Client: The target is a HicA family addiction module toxin from Cyanophyceae.

Its sequence is: MSRTITFAELEKLLLKLGFTALPTTGNHQVFKHQGSGALVVLPDYLKQAWVDTTHLVAVRRILLEYELLKEESFDLFFAKIPS

The starting minibinder is: MEALADAAAKMLLGGYTKRQRREFLRDLARELGLSEEEYRELRRGFRRKYEEAAREFPEDVNDED

The two are predicted to dock like this:
Amino acid sequence: MSRTITFAELEKLLLKLGFTALPTTGNHQVFKHQGSGALVVLPDYLKQAWVDTTHLVAVRRILLEYELLKEESFDLFFAKIPS
Amino acid sequence: MEALADAAAKMLLGGYTKRQRREFLRDLARELGLSEEEYRELRRGFRRKYEEAAREFPEDVNDED
């Protein structure tokens, strides 16, 4: 059983870091960080849905690659989410 | 196009079959309004980025059709 967070919680983190949601016409959610050009792509989640761990790993990799979040900061955020 | 390909590659690493990845890219391109040329660039960049991610994190790769 995978421990994860809701999409609402992940979205809050991305917005706090400076991402904005791009308009799409379908079942994808795309966030862009204007300053770095980083993009995060996710399938269409309901706000209260649990985000798949593989997608959380993908987000983590992007945030670290673009230096938008330090590894320990992301791990603290993830660890504060109830399982 | 590079950032989009990178994001897609990381998102689709693990848990997705080759068919699902192909469909994801086609749907994403349609939803963003990419031209045919932009879609081909996305596919080309995705292949490169996905291969890079697969080498870095081989435990996540799914080779199923």

Where is the site?

Consultant: It spans the target's strands around His28 and Val41, an adjoining loop, and the helix carrying Arg61 and Glu65. Every structure and binding effect we discuss is computed, not measured. Each variant is made from and compared with the template, the best design so far.

Client: Binder Leu4 rests against target Leu39. What about leucine 4 to phenylalanine?

Consultant: Predicted affinity is lower. No reliable pose emerges, so crowding by the ring is only a guess.

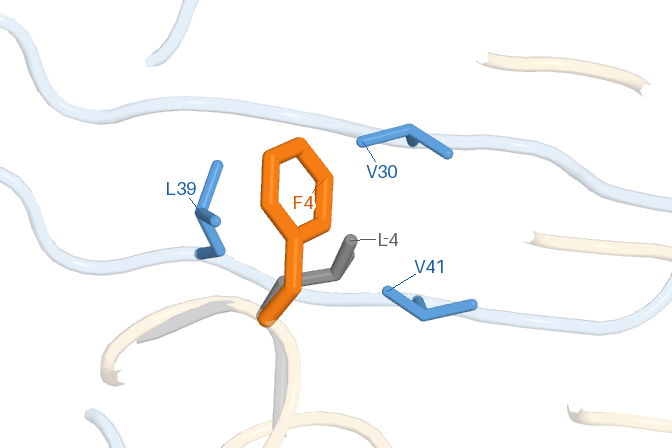
Leucine 4 to phenylalanine, with the old side chain gray, the new one orange, and target Val30, Leu39 and Val41 blue. Throughout, dashed lines are the polar contacts of just the one model drawn; a bond that most other predictions lack is treated as absent in the text.

Client: And alanine 7 to phenylalanine? The alanine touches target Leu39 and Val41.

Consultant: It underperforms badly in silico and cannot be placed with confidence. Probably a methyl group fits against this strand where a ring cannot.

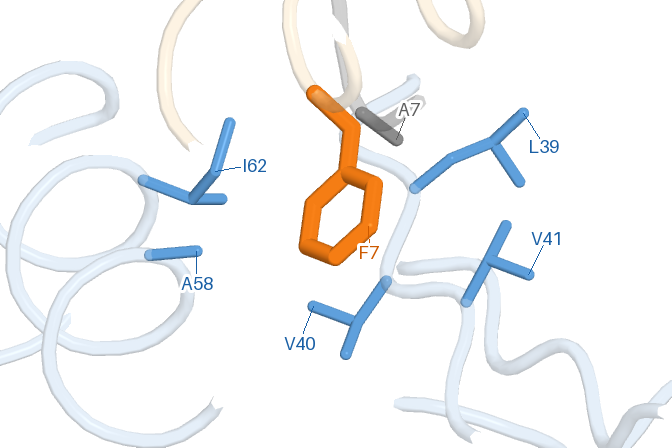
Alanine 7 to phenylalanine, with target Leu39, Val40 and Val41.

Client: Binder Glu31 touches target Gly26 and hydrogen-bonds to Thr25, Asn27 and His28. How does glutamate 31 to glycine fare?

Consultant: Predicted affinity is much higher, and this becomes the template. The glycine backbone hydrogen-bonds to target Thr24 and Thr25, while binder Asp27 takes over the contacts with Gly26, Asn27 and His28. Losing the side chain may let the target loop settle closer.

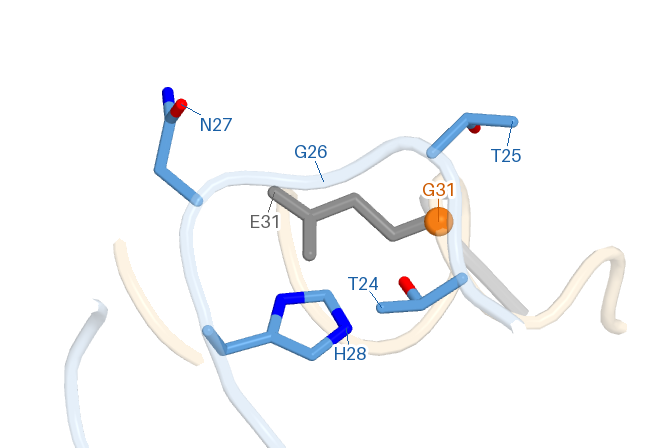
Glutamate 31 to glycine, with target Thr24 through His28.

Client: What about phenylalanine 24 to glutamine? The ring lies against target His28 and Val41.

Consultant: Predicted affinity is essentially unchanged, so the template stays. Glutamine touches and hydrogen-bonds to His28, perhaps offsetting the lost Val41 contact.

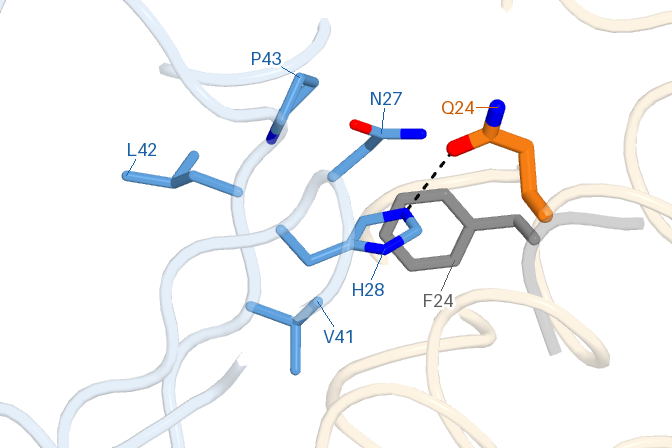
Phenylalanine 24 to glutamine, with target His28 and Val41.

Client: Binder Asp6 sits near target Glu65, another negative charge. What does aspartate 6 to asparagine do?

Consultant: It roughly ties in silico and is not kept. A hydrogen bond to Glu65 replaces the repulsion, which apparently costs little.

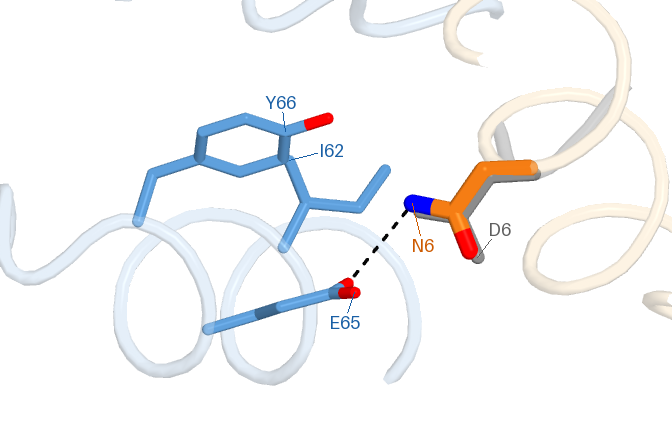
Aspartate 6 to asparagine, with target Ile62, Glu65 and Tyr66.

Client: And leucine 28 to proline, where the leucine meets target His28?

Consultant: Predicted affinity is far lower, with no dependable pose. Proline lacks a backbone hydrogen-bond donor and probably disrupts the binder's second helix.

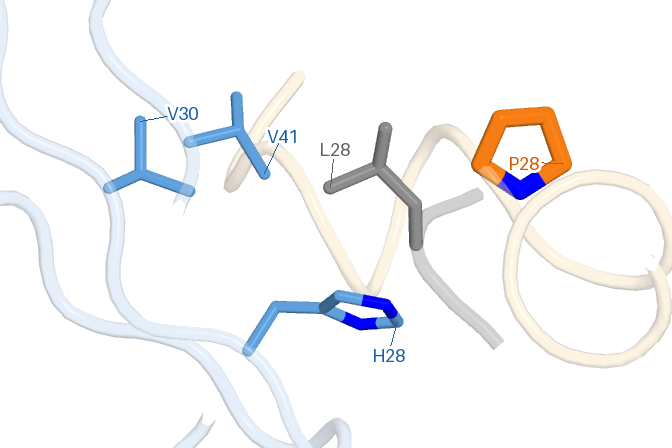
Leucine 28 to proline, with target His28, Val30 and Val41.

Client: Phe57, in a binder loop, leans on target Arg61. What about phenylalanine 57 to isoleucine?

Consultant: That underperforms in silico. Isoleucine finds no lasting contact, and binder Asp60 loses its salt bridge to Arg61. A flat ring may suit arginine's flat end better.

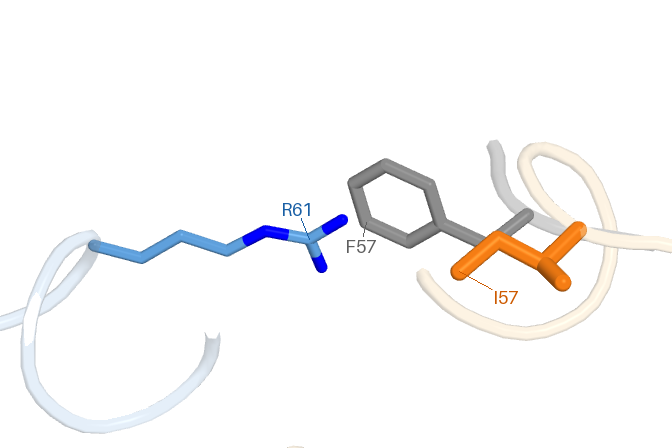
Phenylalanine 57 to isoleucine near target Arg61, with the old binder laid onto the new pose.

Client: Binder Gly31 bonds through its backbone to target Thr24 and Thr25. What happens with glycine 31 to lysine?

Consultant: Predicted affinity is lower. Lysine gains a hydrogen bond to target Gln29 and a salt bridge to Asp44, but gives up those backbone bonds, which seem more valuable.

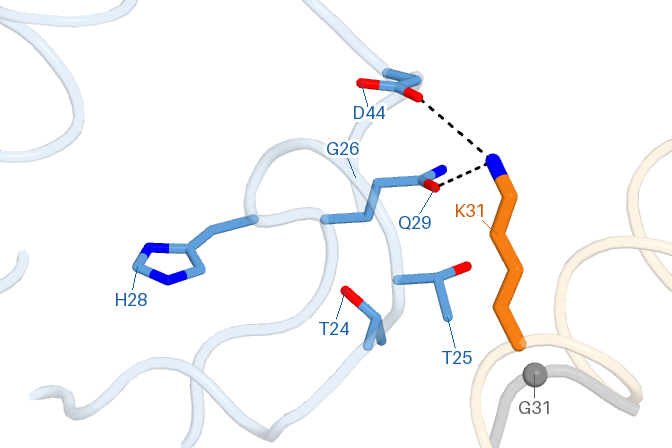
Glycine 31 to lysine, with target Thr24, Thr25, Gln29 and Asp44.

Client: And leucine 13 to phenylalanine? This loop residue only grazes target Arg61.

Consultant: It outperforms the template in silico and replaces it. Phe13 has no consistent target contact; binder Phe24 gains target Pro43, and binder Asp60 loses its salt bridge. These contacts do not clearly explain the gain.

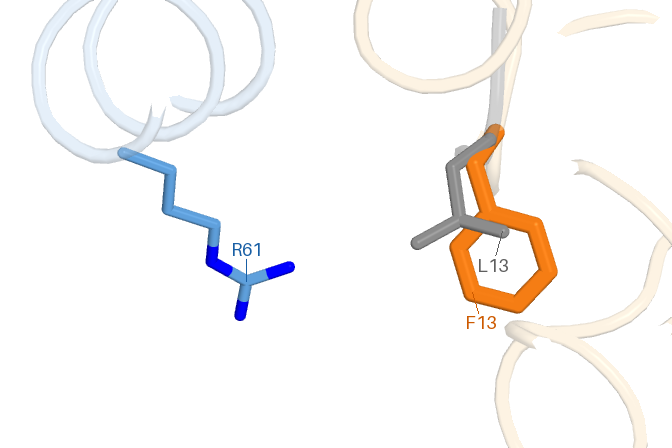
Leucine 13 to phenylalanine, with target Arg61.

Client: Binder Asp27 touches target Gly26 and hydrogen-bonds to His28 and the Asn27 backbone. How about aspartate 27 to isoleucine?

Consultant: The result is much lower predicted affinity. Isoleucine touches His28 but makes neither bond. A branched, oily group probably suits this polar patch poorly.

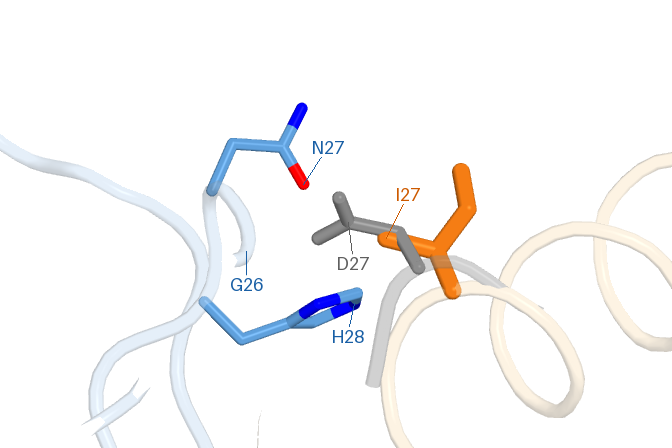
Aspartate 27 to isoleucine, with target Gly26, Asn27 and His28.

Client: What about phenylalanine 24 to glutamine together with aspartate 27 to serine? The ring contacts target His28, Val41 and Pro43, and the aspartate holds Gly26 through His28.

Consultant: The pair outperforms in silico and becomes the template. Gln24 hydrogen-bonds to target His28, while Ser27 only brushes the target. Binder Met11 trades target His55 for His28 and Leu42, and binder Leu28 regains Val41. This repacking may help. Glutamine alone is neutral on an earlier template, but serine is never tested alone, so neither substitution earns sole credit.

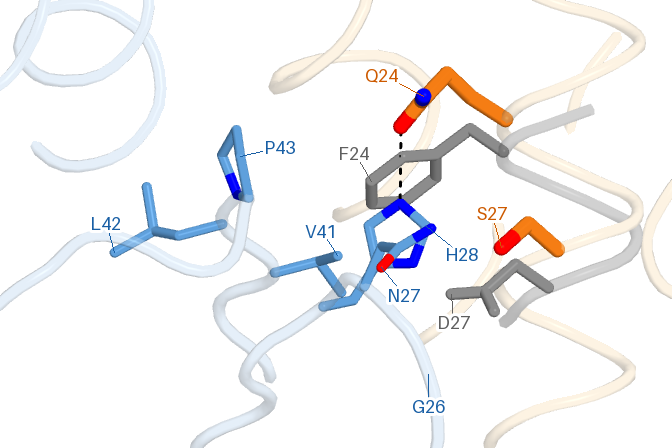
Phenylalanine 24 to glutamine and aspartate 27 to serine, with target Asn27, His28 and Val41.

Client: Binder Leu28 now sits against target His28 and Val41. And leucine 28 to asparagine?

Consultant: Predicted affinity is far lower. Only the His28 contact remains, suggesting that this position needs a hydrophobic side chain comfortable in a helix.

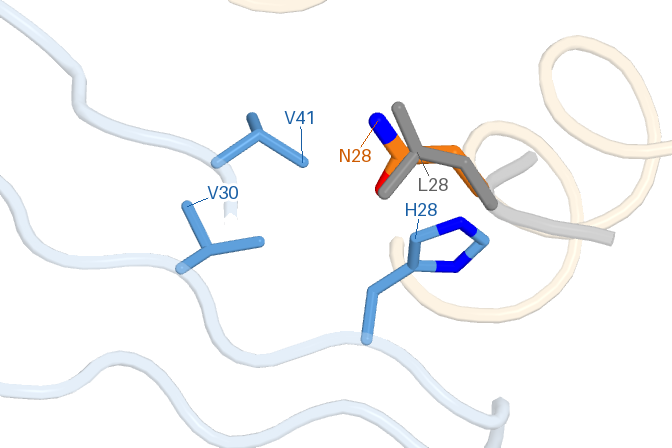
Leucine 28 to asparagine, with target His28, Val30 and Val41.

Client: Binder Met11 nestles among target His28, Val41, Leu42 and Pro43. How does methionine 11 to glutamine compare?

Consultant: In silico, it underperforms by a wide margin. Glutamine keeps only Val41 and Pro43, and its amide is probably costly to bury on this largely nonpolar surface.

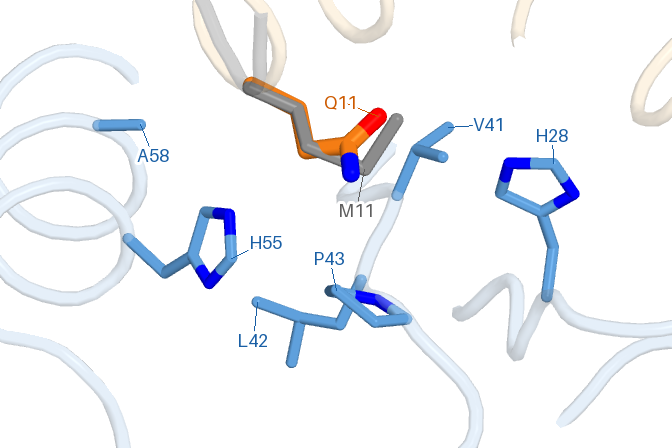
Methionine 11 to glutamine, with target His28, Val41, Leu42 and Pro43.

Client: What of phenylalanine 13 to tryptophan with glutamine 24 to valine? Phe13 skims target Thr54 and Arg61, and Gln24 bonds to target His28.

Consultant: Together they give much lower predicted affinity. Trp13 hardly reaches Thr54, Val24 touches His28 without the hydrogen bond, and binder Phe57 leaves Arg61. Either substitution could be responsible.

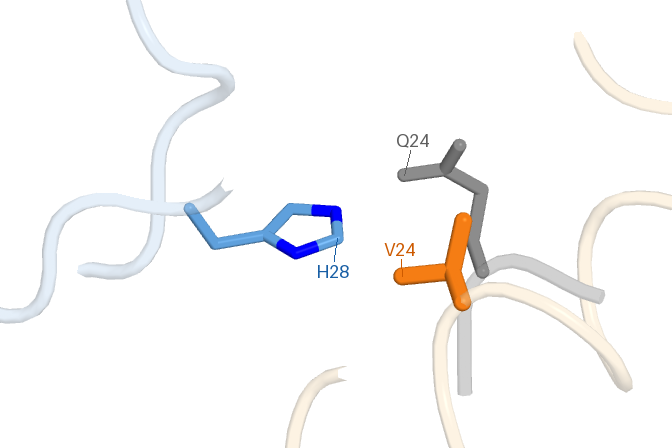
Glutamine 24 to valine, with target His28.

Client: Binder Lys10 lies along target Ala58, Arg61 and Ile62 and forms a salt bridge with Glu65. What about lysine 10 to aspartate?

Consultant: It underperforms heavily in silico. The packing partners remain, but a negative charge now faces Glu65, so the charge reversal is the likely cause.

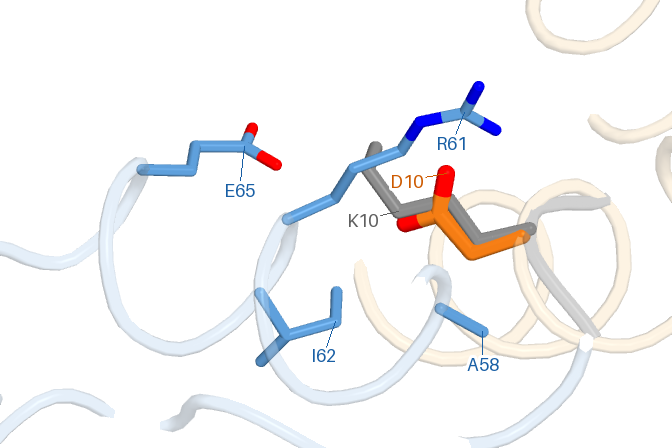
Lysine 10 to aspartate, with target Ala58, Arg61, Ile62 and Glu65.

Client: And glycine 31 to histidine? The glycine shares a backbone hydrogen bond with target Thr25.

Consultant: Predicted affinity is lower. Histidine touches Thr25 and Gly26 but loses that bond, again suggesting that a large side chain hinders the fit to this loop.

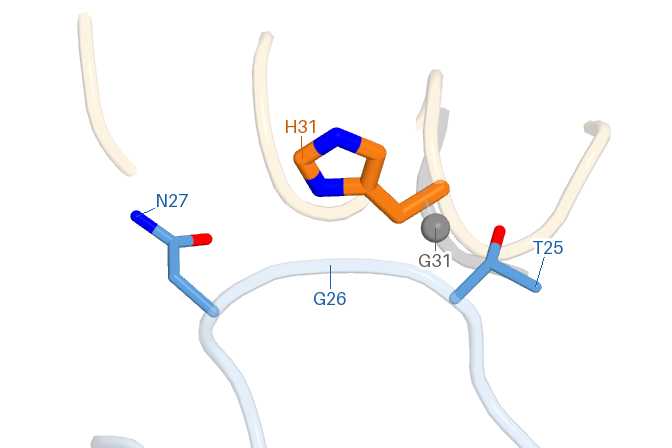
Glycine 31 to histidine, with target Thr25, Gly26 and Asn27.

Client: Which design comes out best?

Consultant: The one combining leucine 13 to phenylalanine, phenylalanine 24 to glutamine, aspartate 27 to serine and glutamate 31 to glycine. Its predicted affinity is far higher than the starting design's, and its interface is confidently modelled.

Its sequence is: MEALADAAAKMLFGGYTKRQRREQLRSLARGLGLSEEEYRELRRGFRRKYEEAAREFPEDVNDED

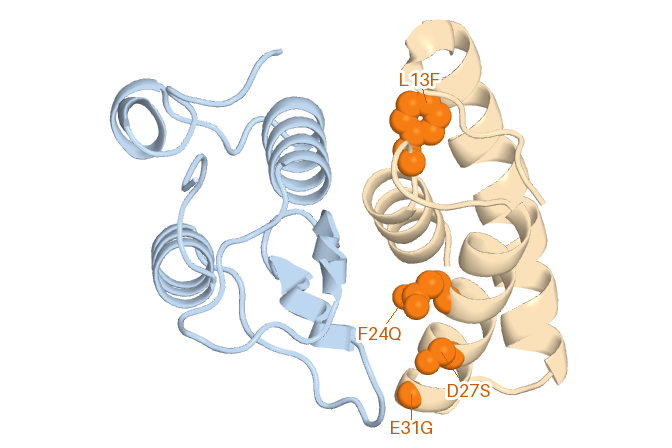
The final complex, with the target pale blue, the binder pale orange, and side chains that differ from the start as orange spheres.

Client: So what does this target want from a binder?

Consultant: Against the target's strands, the predictions favor well-sized hydrophobic side chains: Leu4, a small Ala7, Met11 and Leu28. Along its helix, they favor a positive Lys10 facing target Glu65 and an aromatic Phe57 on target Arg61. Near target Thr25 through His28, they favor Gly31 for backbone hydrogen bonding, along with the polar pair Gln24 and Ser27. Binder Phe13 helps for unclear reasons.

They argue against rings at binder positions 4 and 7, negative charge at 10, amides at 11 and 28, proline at 28, isoleucine at 27 or 57, Trp13 paired with Val24, and large side chains at 31.